The target is a response regulator from Bacteroidaceae, possibly a single domain of it.

Target sequence: MTETKTPPPSSIIMADDHALVIEGLKSILNPMSEVACTDMALNTHELLIKMRDKQYDIVLLDIELNGENGLEVIQDLRHINKNISIIVCTVHEEIWTAHALLKANPEGIVLKLSGVEHIKKAIQAVRKGEKYYCPRFEKLQRKLSSLPHSAIRRNLPTPREIEVLRAIARGLSSCEIANELFLTENTIESYRKNLMVKLEARNVADLIVKGIEKGYIEVGYGQPS

Starting minibinder: SIPEIKADILFELYYLEYQERKYERVARASKKGSRRAKRARKIVRVIRRMKRLLRELLDILNQ

Predicted starting complex, target first:
Amino acid sequence: MTETKTPPPSSIIMADDHALVIEGLKSILNPMSEVACTDMALNTHELLIKMRDKQYDIVLLDIELNGENGLEVIQDLRHINKNISIIVCTVHEEIWTAHALLKANPEGIVLKLSGVEHIKKAIQAVRKGEKYYCPRFEKLQRKLSSLPHSAIRRNLPTPREIEVLRAIARGLSSCEIANELFLTENTIESYRKNLMVKLEARNVADLIVKGIEKGYIEVGYGQPS
Amino acid sequence: SIPEIKADILFELYYLEYQERKYERVARASKKGSRRAKRARKIVRVIRRMKRLLRELLDILNQ
């Protein structure tokens, strides 16, 4: 195998709405010789605007970005820049999150609790065209590989079901959810029944608690404390 | 290095903030006085102590 040249330093945009995370990332990235410059985006709208204004080499992407699903923005990012390297950086270790991350197939996945050295390793790997999934995430990947596909489908809420679950947790009625999501009330009732089965919930209160415990319901990090 | 230790502490504080909010929500969503609600509130108290200790460590490292 022929030796490749070292790539030029990379421009990086950090997509995260948490000041502590941004501060920590800047302190690690600024001294790296592999990093030419850093920028930040606090929400998906700002991220897309900045991506259209400037060529970035790497996006460090949180999957919960200002209450939005950061994984859904990946397709938009690749449409704007087909060569973008996406490193997902998250605290979420739930099996449904791991499943969604694997389907999104980013160039890097780093769990924030793995330690900042894995962020540096991910940057170094993706600059060379290599994937980097941190060892802590690889354990989740192995657990997922041991599950039959039917068990995954039966036990994991769909993205639309998660939207409904989050609306239930806000206290919305089926009618209110139907209006918000532009669906029929009967359709919302079907999603509610599916959620009760998938989360093995006895009632709506139990559904909400289990949704929180499993990480499907947002708990408001990124809000003022 | 000191910057790396600080960054790791900041990430841990972020994780603990997430867990604190999660268990605050579990307590609120659970039946008042239930075992689940009581356990969630105990977890929140422990998390708050852990956050205080990590903030103290950051203060020391910033000296």

All structures and binding outcomes here are computed predictions, and none has been measured.

What verdict would you give the binder substitutions L10I and Y18H? On the binder's first helix, L10 rests against target E23 and G24, and Y18 against target V91, H92, V219 and Y221.

Prediction: Neutral; binding is about flat, so the starting design stays. I10 moves to target L20 and V21, while binder H18 hydrogen-bonds to target E64. The new contacts may simply offset the lost ones.

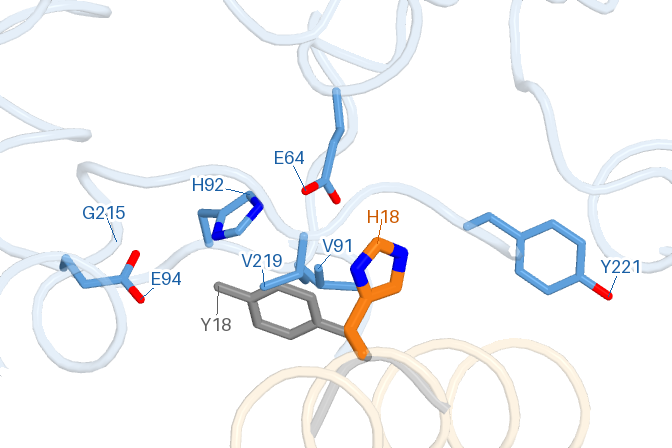
Y18H near target E64, V91 and H92, with the old side chain gray, the new one orange and target residues blue. Only one of the repeated predictions is pictured each time, with dashes for its possible hydrogen bonds; the text follows the consensus of the predictions, so the two can differ.

Are K22S and R36L positive, negative or null for affinity? Binder K22 contacts target I212 and E213. R36, on the second helix, forms a salt bridge with target D206 but lies near the like-charged R202.

Prediction: Null, most likely, and neither is kept. The binder shifts, S22 only grazes target I212, and L36 has no lasting partner. Relief of repulsion may balance the lost attractions.

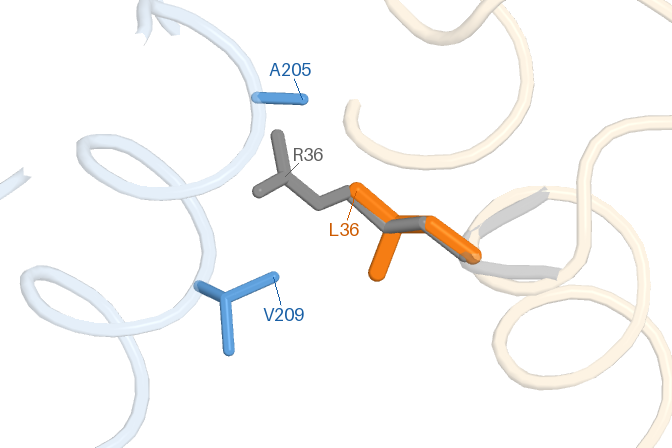
R36L near target A205 and V209, with the old binder overlaid on the new pose.

Could F11V and V26R boost binding? Binder F11 sits among target V21, G24, L25, V116 and I119, and binder V26 touches target I212.

Prediction: No, they likely reduce it sharply, and both are dropped. The binder cannot be reliably placed. Shrinking one hydrophobic side chain and replacing another with a charge could each contribute.

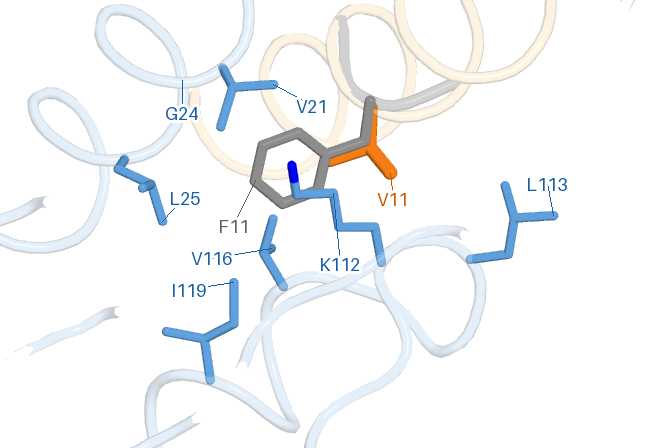
F11V overlaid on the earlier pose, near target V21, L25, V116 and I119.

Where does an E12R design stand relative to the start? Binder E12 only brushes target L113.

Prediction: Ahead, making it the best design so far. R12 lies against target L113, perhaps because its longer chain offers more nonpolar surface. Binder F11 also gains contact with target K112 and G115.

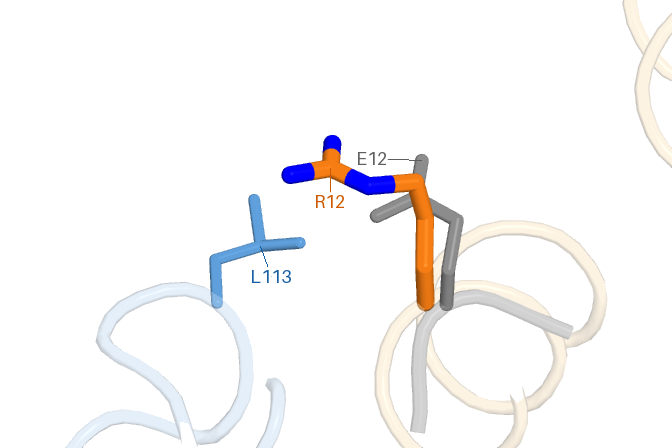
E12R beside target L113.

Is binding impaired by R12V and Y18N? Binder R12 touches target L113, while Y18 now meets target V91 and V219 and hydrogen-bonds to H92 and E94.

Prediction: Yes, severely, so neither is kept. V12 hardly reaches target L113, and N18 only skims target E64 and V91. Lost packing at either position could be responsible.

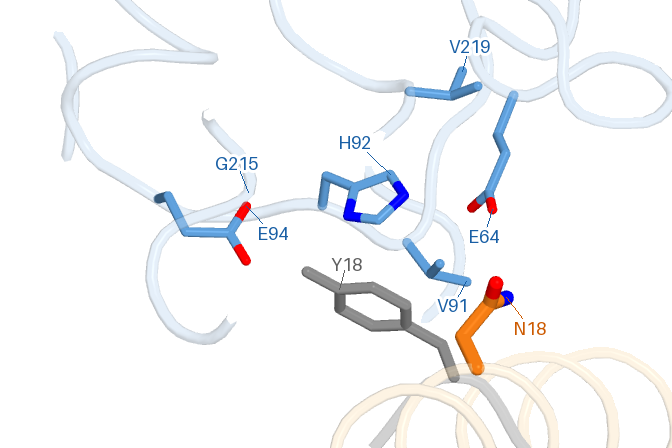
Y18N near target E64, V91, H92 and E94.

How would you judge L10F with E17L? Binder L10 now touches target L20, and E17 grazes target H18.

Prediction: Unfavourable; binding goes down, and both are dropped. F10 reaches target L20 and G24, while L17 makes no stable contact. Binder K22 loses a salt bridge to target E94, which may contribute.

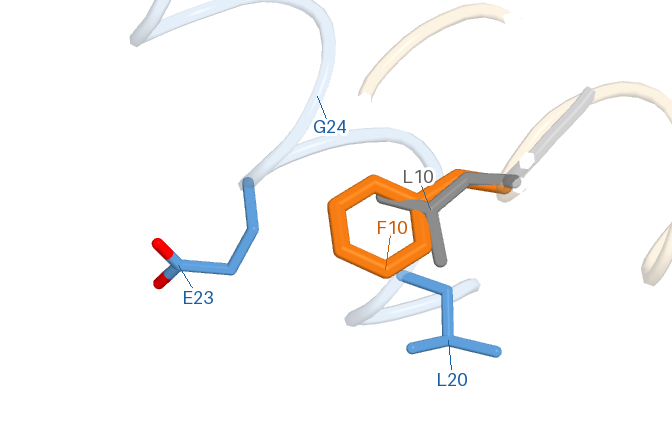
L10F near target L20, E23 and G24.

How would you rate Y14F and S30N for affinity? Binder Y14 hydrogen-bonds to target H18 and D62, and S30, in a binder loop, brushes target V209.

Prediction: Negative, most likely, so neither is kept. F14 retains the ring's packing but lacks the hydroxyl for those bonds, a possible cost. N30 remains at the fringe, though its effect cannot be separated.

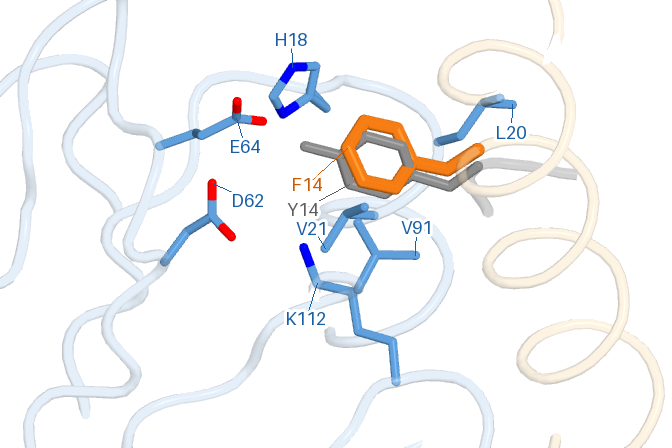
Y14F among target H18, V21, D62, V91 and K112.

Could Y14N and Y18H strengthen binding? Besides making hydrogen bonds, binder Y14 lies against target H18, V21, V91 and K112, and Y18 against target V91, H92, E94 and V219.

Prediction: Yes, they likely do, and both join R12 in the best design so far. N14 touches target H18 and V91 and hydrogen-bonds to K112. Binder H18 rests on target V91, and binder E17 gains a hydrogen bond to target H18. The smaller polar pair may fit this partly polar surface better.

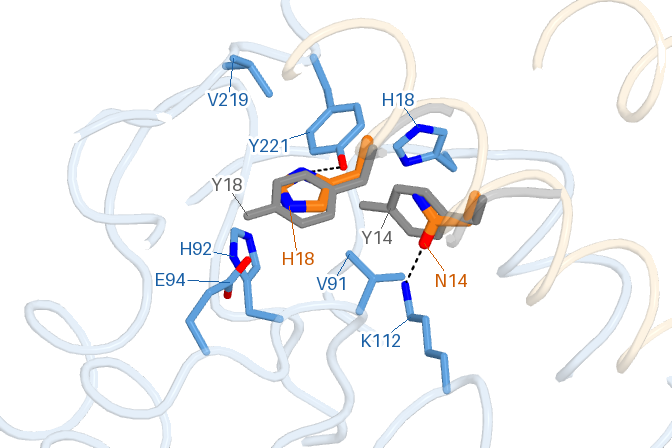
Y14N and Y18H near target H18, V91, H92 and K112.

Where does a design with A7W and N14W stand against the best so far? Binder A7 nestles against target I28 and V116, and N14 hydrogen-bonds to target K112.

Prediction: Far behind, and it is discarded. No dependable binding arrangement emerges, plausibly because one or both sites lack room for tryptophan.

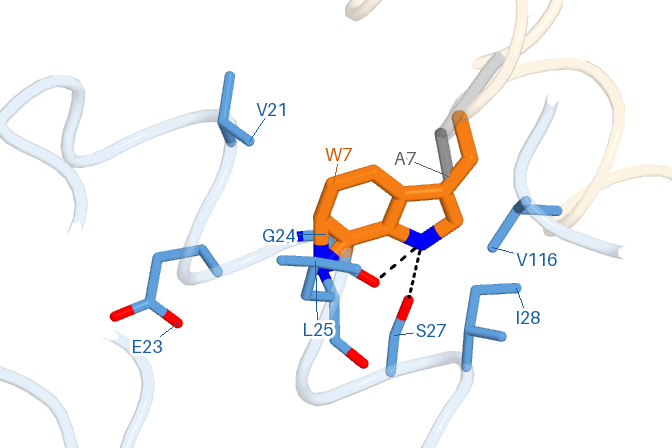
A7W near target G24, I28 and V116.

Do F11E and H18N impair binding? Binder F11 fills a patch that includes target V21, L25, C89 and I119, while binder H18 touches target V91.

Prediction: Yes, greatly, and both are dropped. The binder finds no convincing placement. Burying a carboxylate among nonpolar groups is usually costly, although H18N may share the blame.

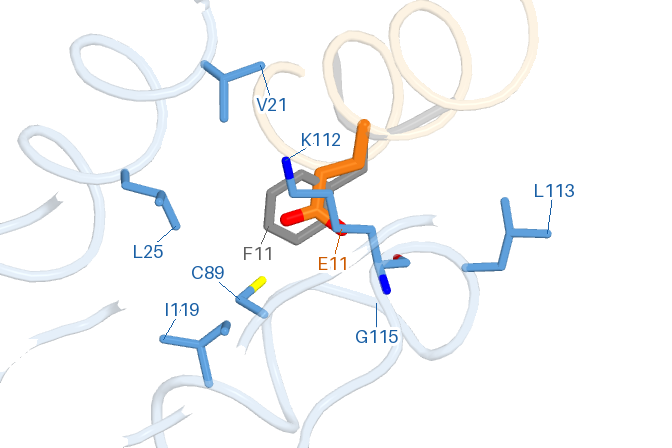
F11E overlaid on the earlier pose, near target V21, L25, C89 and I119.

What is your verdict on R25A? Binder R25 leans on target I212.

Prediction: Neutral; binding is about flat, and R25 stays. A25 still reaches target I212, suggesting that this position needs neither arginine's length nor its charge.

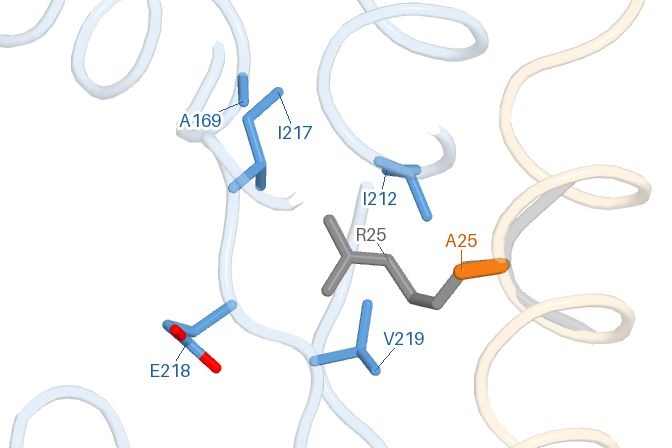
R25A near target I212, I217 and V219.

Are E4Q and Y15M positive, negative or null for affinity? Binder E4 touches target I28 and V116 and forms a salt bridge with K120, though it is also near E117. Binder Y15 covers target V91 and L113.

Prediction: Negative, most likely, so neither is kept. Q4 retains only target V116, while M15 keeps both partners. The lost salt bridge is a plausible cause, but removing the aromatic ring could also matter.

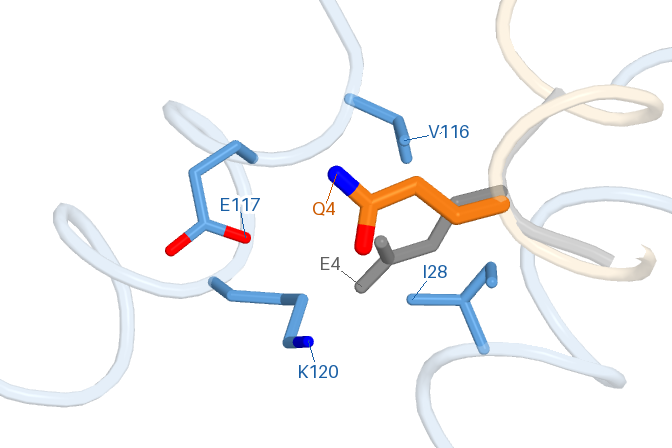
E4Q near target I28, V116, E117 and K120.

Could N14Y with R25A boost binding? Binder N14 contacts target H18, V91 and K112, and R25 touches target I212.

Prediction: No, binding likely falls steeply, and both are dropped. A25 keeps its contact and was neutral alone, which points to N14Y. Y14 trades the hydrogen bond to target K112 for one to D62 and adds packing on V21. These contacts do not explain so large a fall.

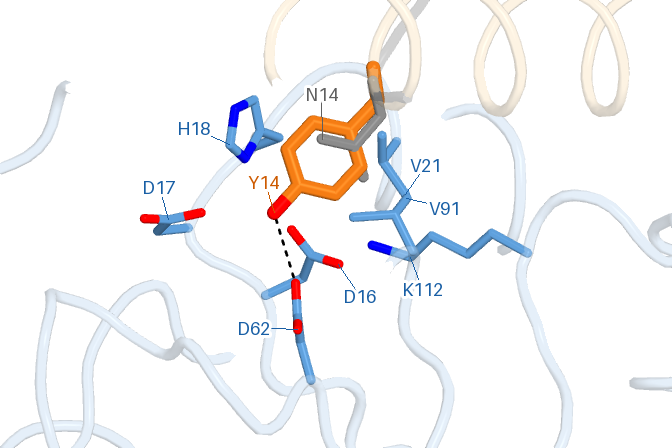
N14Y among target H18, V21, D62, V91 and K112.

Where would you place a design with N14Y and H18R? Binder N14 hydrogen-bonds to target K112, and binder H18 rests on target V91.

Prediction: Far behind the best design so far, which stays. R18 forms a salt bridge with target E64 and a hydrogen bond to H92, while Y14 has no contact with target K112. This again suggests that asparagine suits position 14 here, although R18 may also hurt.

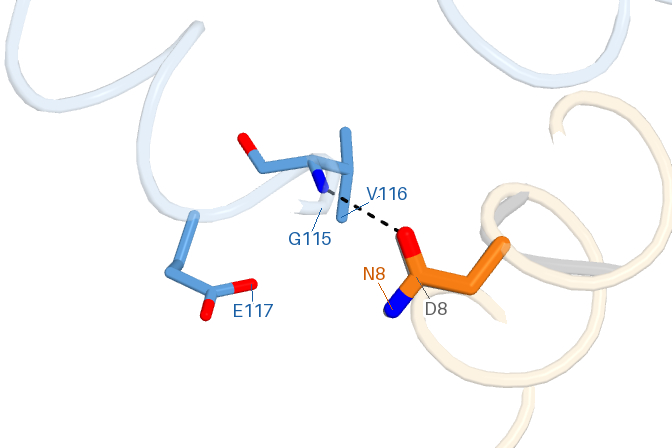
N14Y and H18R near target H18, E64, V91, H92 and K112.

Is binding impaired by D8N? Binder D8 touches target V116 and hydrogen-bonds to its backbone.

Prediction: No, it is roughly preserved, and the best design so far is unchanged. N8 keeps both interactions and also touches target G115, so the negative charge seems dispensable.

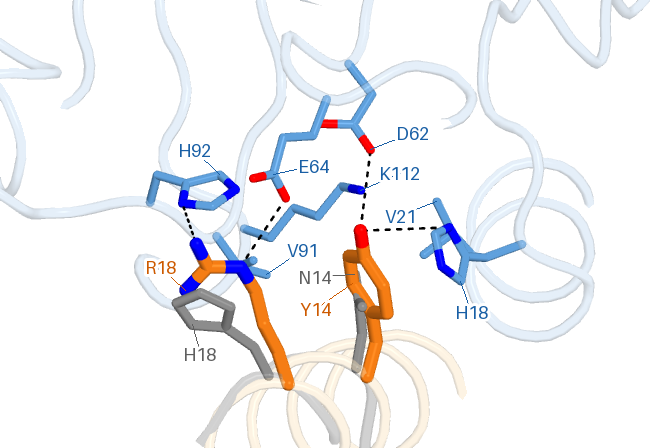
D8N beside target G115, V116 and E117.

What verdict would you give Y15W and V26W? Binder Y15 lies on target V91 and L113, and V26 on target V209 and I212.

Prediction: Unfavourable; binding goes down, and neither is kept. W15 holds the same partners, but W26 moves to target E213, and binder K22 loses its contact with target I212 and its hydrogen bond to E213. Extra bulk may disturb this end of the interface.

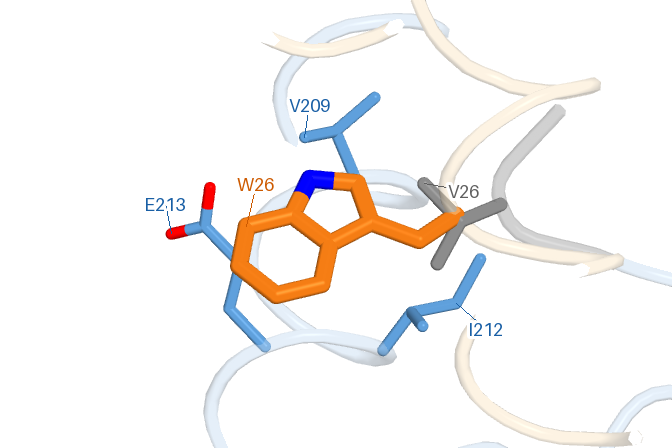
V26W near target V209, I212 and E213.

How would you rate D8N with F11L for affinity? Binder D8 bonds to the backbone of target V116, and F11 contacts target V21, L25, C89, K112, G115, V116 and I119.

Prediction: Positive, most likely, and both are kept. N8 preserves the backbone bond, L11 rests on target K112 and G115, and binder N14 gains target V21. Since D8N alone was neutral, F11L probably drives the gain. Leucine touches less of the target, so its contacts do not explain why; it may let the helix settle better.

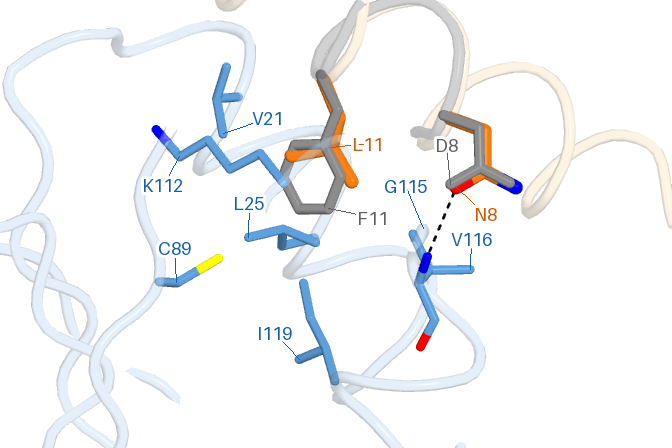
F11L and D8N near target V21, K112, G115 and V116.

The best design overall carries D8N, F11L, E12R, Y14N and Y18H. It has a confidently modelled interface and is predicted to bind far better than the start.

Final sequence: SIPEIKANILLRLNYLEHQERKYERVARASKKGSRRAKRARKIVRVIRRMKRLLRELLDILNQ

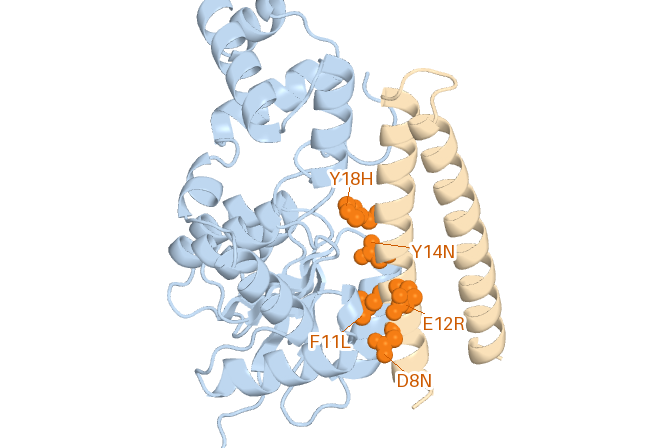
The final complex, with the target pale blue, the binder pale orange and side chains that differ from the start as orange spheres.

The predictions favour an interface carried mainly by the binder's first helix. They prefer leucine at 11, against target K112 and G115, and arginine at 12, along target L113. They also prefer asparagine at 14, hydrogen-bonding to target H18 and K112, paired with histidine at 18 on target V91.

Around this core, the favoured design retains glutamate at 4 for target K120, a small residue at 7, tyrosine at 15 over target V91 and L113, and valine at 26 against target V209 and I212. Position 8 accepts aspartate or asparagine for its backbone hydrogen bond, and positions 22, 25 and 36 appear tolerant.

The predictions disfavour designs with valine or glutamate at 11, a return to tyrosine at 14, asparagine or arginine at 18, arginine at 26, or tryptophan at 7, 14, 15 or 26. These warnings come from paired substitutions, so they apply most firmly to the combinations tried.